# A helical minibinder against a bacterial solute-binding protein

Target, a bacterial solute-binding protein family 5 domain-containing protein: MINSHFQAVEKTINDDPLVITFDLERIYTSQIRAYIKGKINFADGTSLALFQHVQIAENGLDITDYRYHYMNADGQMIFRYDNAPHHREIETFPHHKHLQTGLQCAIMPTVKDILREIDLIIMEALI

Starting minibinder, 63 residues: QPPAGEPETEADFKARVRALYGELAPLYTPAETRAIIIELILDFLAEQSPEVRERVEERRARQ

The predicted pose of the binder on its target:
Amino acid sequence: MINSHFQAVEKTINDDPLVITFDLERIYTSQIRAYIKGKINFADGTSLALFQHVQIAENGLDITDYRYHYMNADGQMIFRYDNAPHHREIETFPHHKHLQTGLQCAIMPTVKDILREIDLIIMEALI
Amino acid sequence: QPPAGEPETEADFKARVRALYGELAPLYTPAETRAIIIELILDFLAEQSPEVRERVEERRARQ
Repeated sequence: MINSHFQAVEKTINDDPLVITFDLERIYTSQIRAYIKGKINFADGTSLALFQHVQIAENGLDITDYRYHYMNADGQMIFRYDNAPHHREIETFPHHKHLQTGLQCAIMPTVKDILREIDLIIMEALI
Repeated sequence: QPPAGEPETEADFKARVRALYGELAPLYTPAETRAIIIELILDFLAEQSPEVRERVEERRARQ
């Protein structure tokens, strides 16, 4: 269950045509808890730092903690999605998105959602 | 068009893609149009980077 989930995450990344390289590490902290983390490099020199912690629960696999931090070649944040519980005022708490312009409400994205958003950003910069 | 043997500028590339988008939009779904434009972007970036070129060639060989 955890292994097949992380395999699907890695396949989703590898299948994205704008991904050039990626380096992800799986860390198993128990039989029912693990995380995947690493960096994905895109064709335009941007990158995504990915962290996702999962836990086996009664109804399947829960993603308990995540951070998807997208940045330009100089390391400046373009956006970040995470669920760290520091913004209790927002409607989607604990899920939120950071932009250079500030904090936004956001539901938890899938890795596919993140890659689609990045693909659009790269396209818009070159159109 | 730029002369043979010289890389296309970013400004010229953007103009070419915008013109092509106008031709594609009535013929294809938004998803099909995006896929075509992504391939053009990859070709342009491959002119700038051997790493991008190598990855693009690898993926195309597997299709």

The site drew on three stretches of the target. The first ran from helical Asn14 and Asp15, through a loop of Asp16, Pro17, Leu18 and Val19, into a strand carrying Ile20 and Thr21. The second was a loop at Ala43 and Asp44, and the third was the hydrophobic C-terminal end, with Met123, Ala125 and Leu126 in a helix and Ile127 just beyond it.

All structures and binding effects described here came from computation, not from experiment. A script chose the substitutions, and each variant was compared with the parent sequence, meaning the best design up to that point. The starting binder had three helices and could not be placed reliably on the target.

## The three binder helices

The first variant combined Glu10 to Tyr and Lys14 to Arg in binder helix 1 with Leu42 to Ile in helix 2, and it underperformed in silico. It traded an acid for an aromatic ring, kept the positive charge at 14 and moved a branch point closer to the backbone at 42. Neither design had a dependable pose, and no single substitution could be blamed.

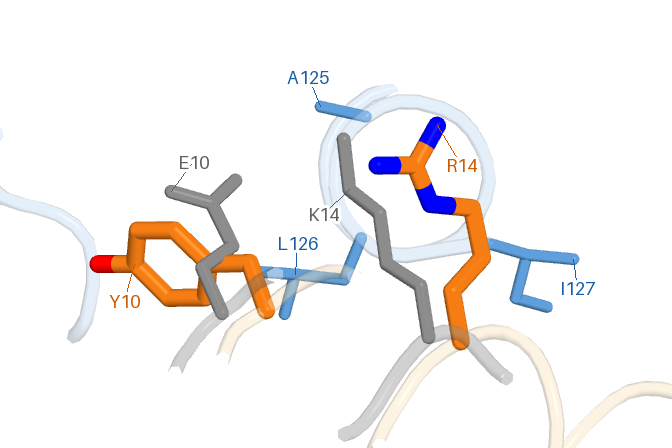
Binder Lys14 to Arg and Glu10 to Tyr beside target Ala125, Leu126 and Ile127, with old side chains in gray, new ones in orange and target residues in blue. In every panel, a dashed line is a polar contact in that particular model; the description keeps to bonds found in a majority of the models.

Arg59 to Met, in helix 3, was about level with the parent sequence by the score and was not kept. The side chain stayed long and flexible but lost its charge, and the binder's placement remained uncertain.

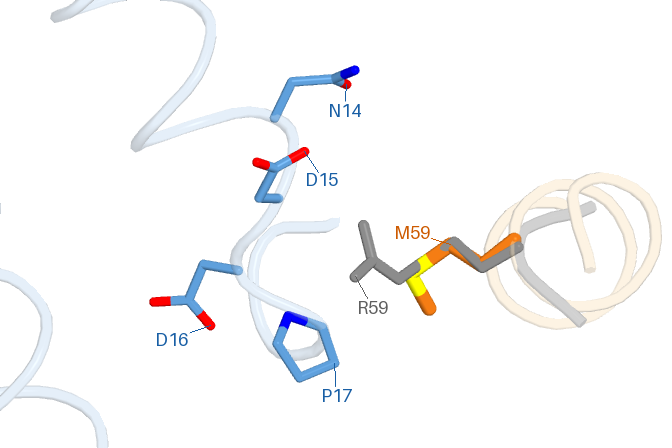
Binder Arg59 to Met, with target Asn14, Asp15, Asp16 and Pro17.

Changing Leu42 to Tyr in helix 2 was predicted to impair binding. A bulkier ring with a polar tip may have suited the position less than a compact aliphatic group, though there were no trustworthy contacts to confirm this.

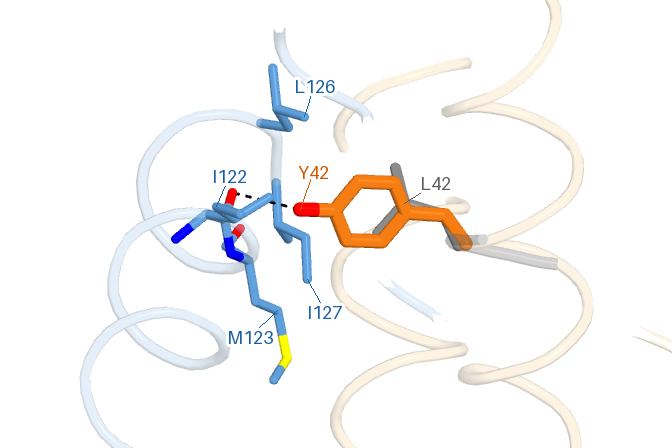
Binder Leu42 to Tyr, with the old binder overlaid on the new pose, near target Ile122, Met123, Leu126 and Ile127.

In helix 3, Val52 to Leu was inferior by the score. Leucine adds a carbon and generally favors helices more than valine does, but it brought no settled binding mode.

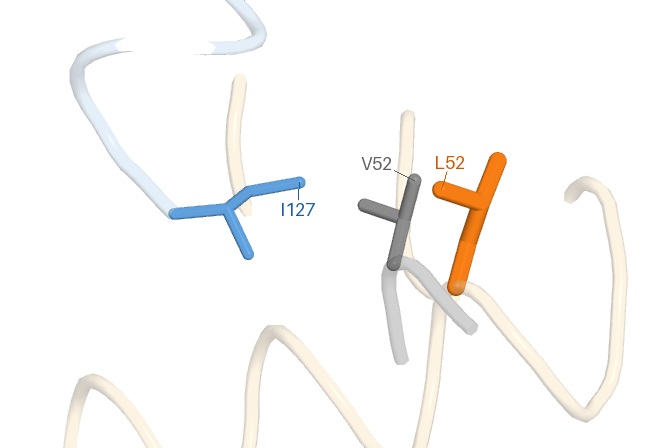
Binder Val52 to Leu near target Ile127, with the old binder overlaid on the new pose.

Glu10 to Asp, in helix 1, underperformed in silico. Aspartate keeps the negative charge on a shorter side chain, so reach or helix stability may have mattered. The pose was too uncertain to tell.

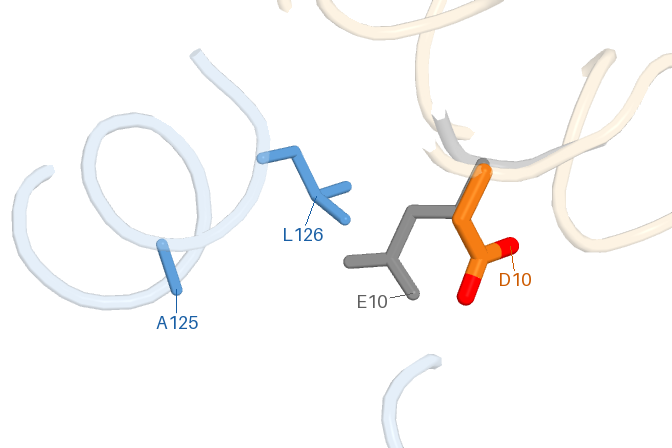
Binder Glu10 to Asp, with target Ala125 and Leu126.

With Leu45 to Lys in helix 2, binding was predicted to be impaired. A charged amine replaced a hydrophobic group, perhaps removing useful nonpolar surface, although neither design docked convincingly.

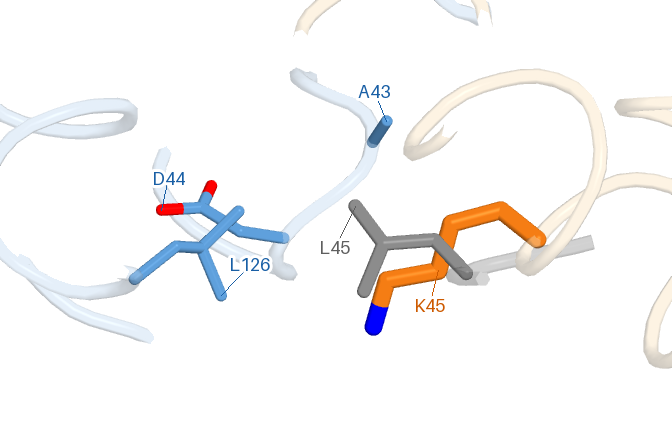
Binder Leu45 to Lys, with target Ala43, Asp44 and Leu126.

The helix 3 substitution Val52 to Ser was inferior to the parent sequence by the score. Serine is small, polar and a modest helix former, but no reliable interface linked those properties to the result.

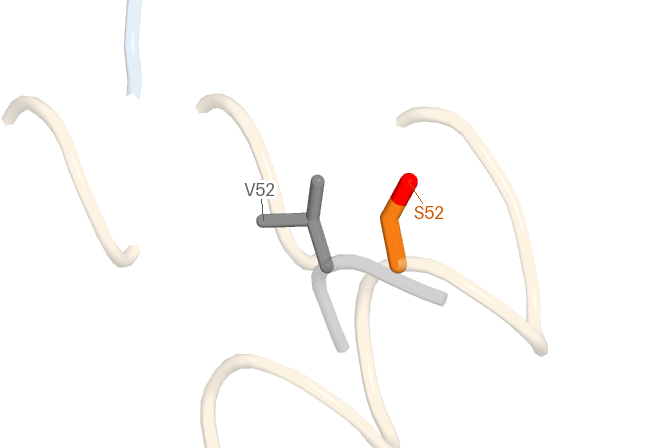
Binder Val52 to Ser, with the old binder overlaid on the new pose and no target residue near enough to draw.

Arg59 to Ile, further along the same helix, underperformed in silico. Since methionine had removed the same charge without apparent cost, isoleucine's shorter, β-branched shape was the likelier cause. That inference rested on chemistry alone, as the pose was unresolved.

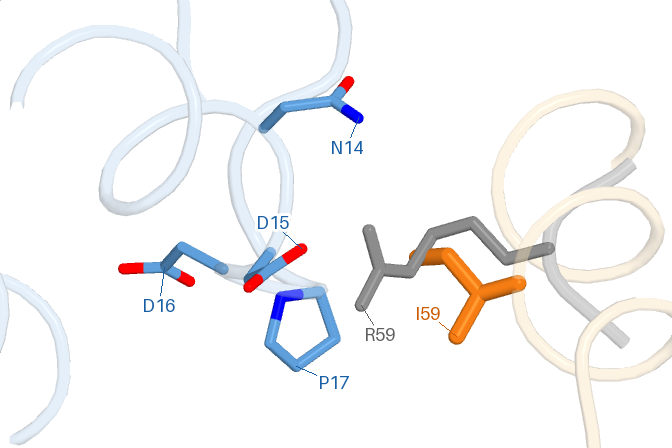
Binder Arg59 to Ile, with target Asn14, Asp15, Asp16 and Pro17.

## Around binder positions 14 and 52

Lys14 to Tyr, in helix 1, was predicted to impair binding. A rigid aromatic side chain took the place of a flexible cation, and there was no credible pose from which to explain the loss.

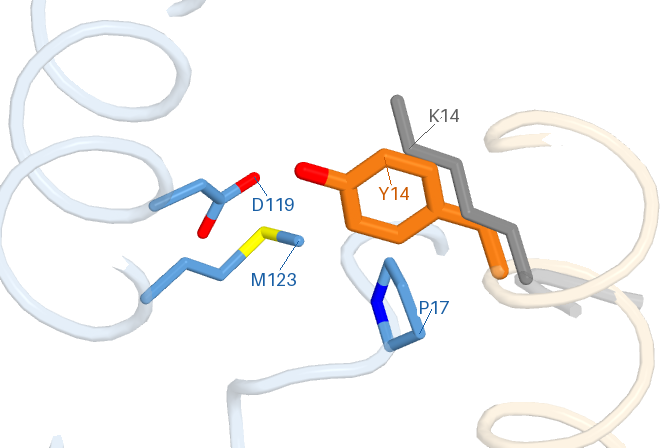
Binder Lys14 to Tyr, with the old binder overlaid on the new pose, near target Pro17, Asp119 and Met123.

Val52 to Gln, in helix 3, was inferior by the score and left the placement in doubt. Valine had now fared better than a larger hydrophobe, a small alcohol and a long amide, which suggested a preference for a compact nonpolar side chain.

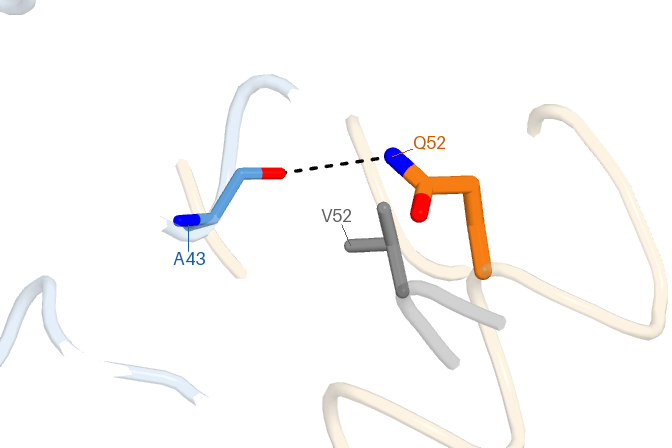
Binder Val52 to Gln near target Ala43, with the old binder overlaid on the new pose.

Lys14 to Gln, in helix 1, outperformed the starting design in silico by a wide margin and became the parent sequence. The binder now took up a well-defined pose, with Gln14 lying against target Leu126 and Ile127. A neutral, flexible amide was plausibly easier to seat beside these hydrophobic residues than a charged lysine. Losing the charge could not be the whole explanation, because tyrosine had done that too, so size and shape probably counted as well.

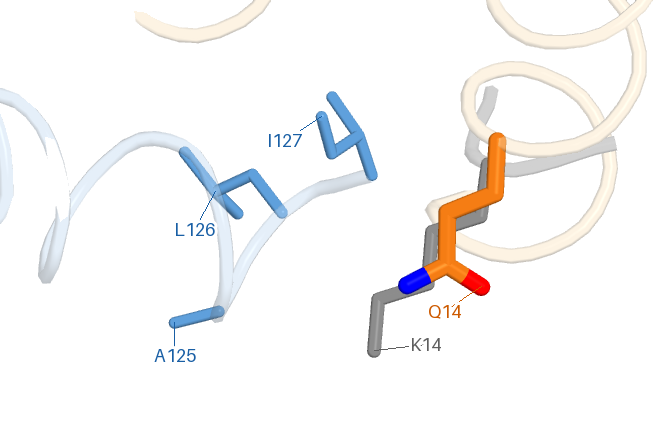
Binder Lys14 to Gln, with target Ala125, Leu126 and Ile127.

Val52 to Tyr, Arg55 to Trp and Arg62 to His, all in helix 3, were together predicted to impair binding severely. In the parent sequence, Val52 rested on target Ile20 and Ala43, while Arg62 only grazed target Asn14. Binder Arg55 hydrogen-bonded to the backbone of target Asn14 and Val19 and to the Asn14 side chain, and it also leaned on Ile20.

The variant had no reliable pose. Tryptophan cannot reproduce arginine's fan of hydrogen-bond donors, and tyrosine may have crowded the space that valine filled, but the effects were not separated.

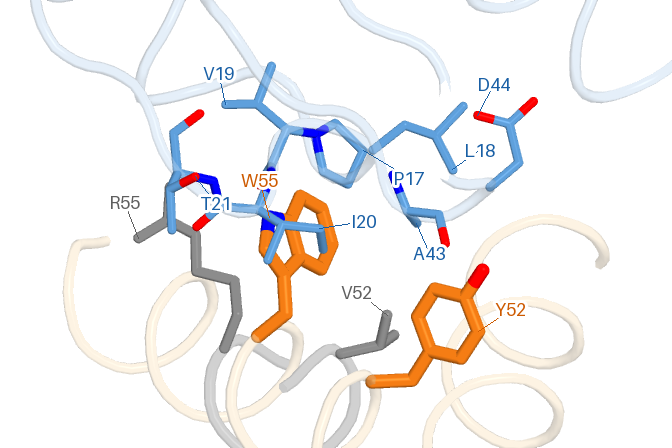
Binder Arg55 to Trp and Val52 to Tyr, overlaid on the earlier design's pose, with target Pro17 through Thr21, Ala43 and Asp44.

## Helix 2 and the periphery of the interface

A helix 2 variant carrying Arg34 to Thr, Ala35 to Glu and Leu42 to Glu was far inferior by the score. Beforehand, binder Arg34 lay against target Met123, Leu42 covered target Pro17 and Leu18, and Ala35 made no lasting contact. Afterward the binder could no longer be placed with confidence. Pressing a carboxylate against a nonpolar loop would be costly, and threonine has much less reach than arginine. Either could have contributed, as could the overall shift toward negative charge.

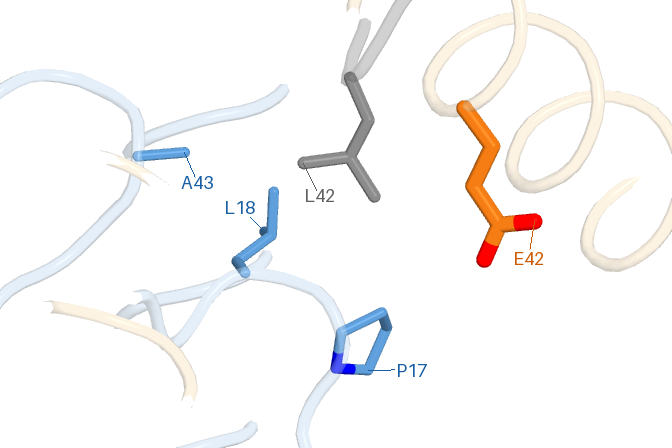
Binder Leu42 to Glu, overlaid on the earlier design's pose, with target Pro17, Leu18 and Ala43.

Pro26 to Arg, in helix 1, was predicted to improve binding and was carried forward alongside Gln14. Neither residue at 26 touched the target consistently, so direct contacts did not explain the gain. Proline lacks the backbone NH used in helical hydrogen bonds, and replacing it may have steadied the helix.

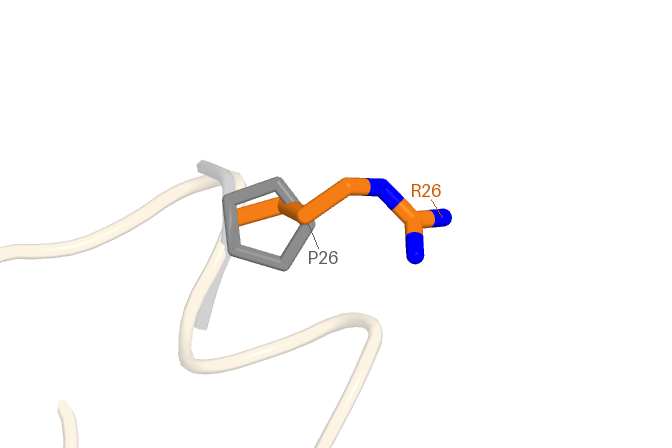
Binder Pro26 to Arg, with no target residue near enough to draw.

Pro7 to Ile, in the loop before helix 1, underperformed heavily in silico. Position 7 had no persistent target contact in either design. Binder Gln14 even regained a contact with target Ile127 that the current parent sequence lacked, so the interface offered no clear reason for the drop. Proline's rigidity may have helped organize the approach to the helix.

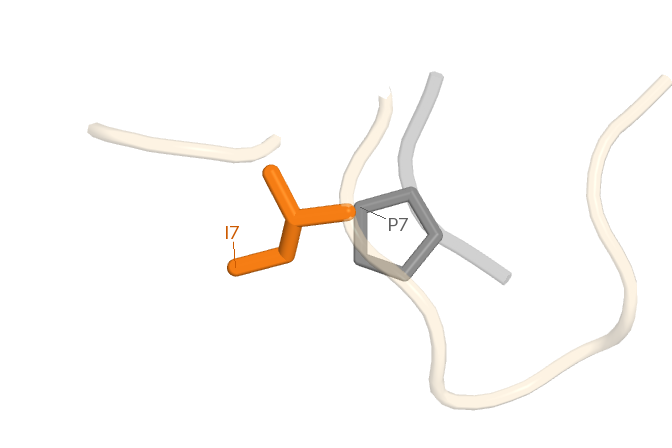
Binder Pro7 to Ile, with no target residue near enough to draw.

## The target's C-terminal end and loops

Combining Gln14 to Leu in helix 1 with Glu51 to Ala and Arg59 to Ser in helix 3 gave a variant that was far inferior by the score. In the parent sequence these residues met target Leu126, Ile20 and Pro17, respectively, and the variant lost that defined pose. Leucine removed the polar amide at 14, while alanine and serine cut back two long side chains whose carbon stems can cover nonpolar surface. Two parts of the interface changed at once, so the loss could not be assigned to one substitution.

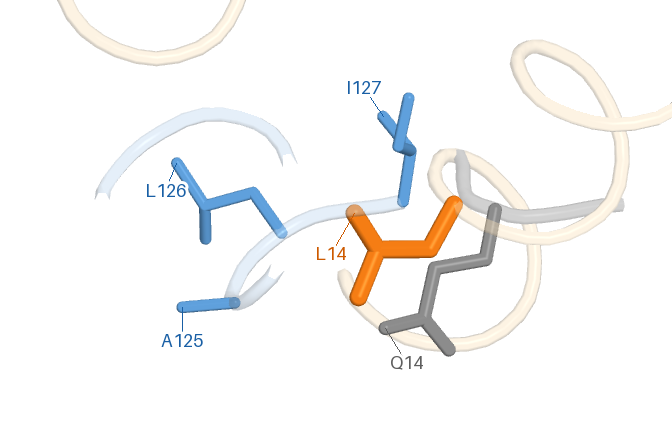
Binder Gln14 to Leu, overlaid on the earlier design's pose, with target Ala125, Leu126 and Ile127.

Val17 to Leu and Ala25 to Arg in helix 1, together with Leu45 to Tyr in helix 2, outperformed the parent sequence in silico, and all three were kept. Binder Val17 had touched only target Ile127, whereas the longer Leu17 reached Leu126 as well. Position 45 shifted from target Ala43 and Leu126 to Ala43 and Asp44, a partly polar patch that could suit tyrosine's ring and hydroxyl. Position 25 made no stable contact before or after.

Elsewhere, binder Phe13 came against target Leu126, binder Arg18 met target Ile127, and Gln14 gained a hydrogen bond to the backbone of target Ala125. Binder Val52 lost its contact with target Ala43. Helix 1 seemed to fit the target's C-terminal end more closely, but the credit belonged to the three substitutions as a group.

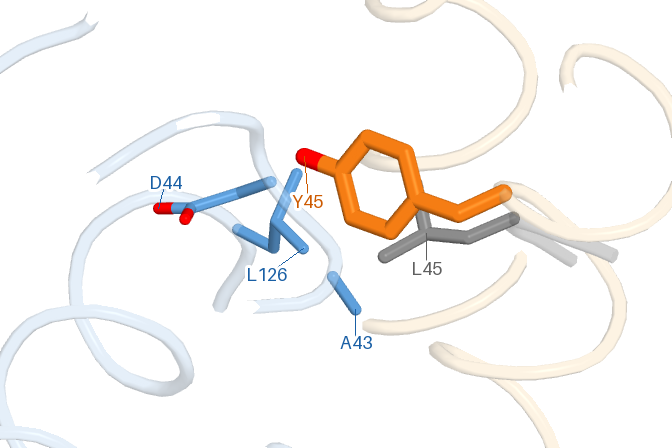
Binder Leu45 to Tyr, with target Ala43, Asp44 and Leu126.

Ile38 to Leu, in helix 2, was predicted to impair binding and was not kept. Isoleucine had bridged two stretches of the target, touching Pro17 and Leu18 in the loop and Met123 in the C-terminal helix. Leucine held the loop contacts but lost Met123, while binder Val52 regained target Ala43. The two side chains are isomers, so the position of the branch probably mattered more than hydrophobicity.

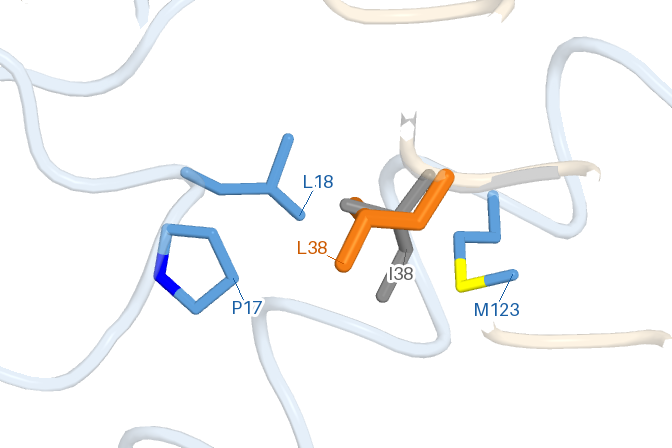
Binder Ile38 to Leu, with target Pro17, Leu18 and Met123.

## The interface as a whole

The best design carried Lys14 to Gln, Val17 to Leu, Ala25 to Arg, Pro26 to Arg and Leu45 to Tyr. It was far superior to the start by the score, and its interface was predicted with confidence.

Final sequence: QPPAGEPETEADFQARLRALYGELRRLYTPAETRAIIIELILDFYAEQSPEVRERVEERRARQ

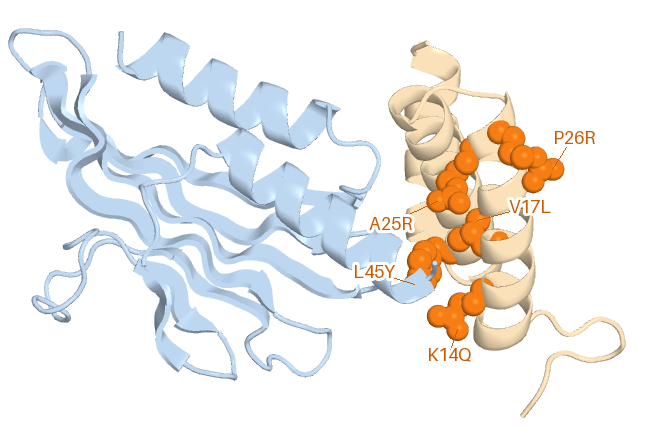
The final complex, with the target in pale blue, the binder in pale orange and side chains that differ from the start as orange spheres.

On binder helix 1, the predictions favored close coverage of the target's hydrophobic C-terminal end. Glutamine at 14 had the clearest support, giving a large gain on its own, and in the final model it both touched target Leu126 and hydrogen-bonded to the Ala125 backbone. Around it, Glu10, Phe13 and Leu17 met target Leu126, while Leu17, Arg18 and Tyr21 met target Ile127, with Arg18 also bonding to that residue's backbone.

On helix 2, they favored aliphatic side chains of the appropriate shape: Ile38 spanning target Pro17, Leu18 and Met123, and Leu42 on the same loop. Binder Arg34, Ile37 and Ile41 also lay against Met123, and Tyr45 reached target Ala43 and Asp44, though their individual contributions were not isolated.

On helix 3, the favored arrangement had compact Val52 and long Glu51 over target Ile20, with arginines supplying hydrogen bonds to the target backbone. Arg55 bonded to target Asn14 and Val19, and Arg59 to target Asn14, Asp15 and Asp16. Methionine was tolerated at 59 in the starting design but was never tried once a pose was established.

Away from the target, the predictions favored proline at binder position 7 and arginine over proline at 26. Among single substitutions, they argued against aspartate at 10, tyrosine at 14 or 42, leucine at 38, lysine at 45, isoleucine at 59, and leucine, serine or glutamine at 52. Combined variants suggested, less directly, avoiding an acid at 42, bulky aromatics at 52 and 55, and the shortening of long side chains that lay against the target.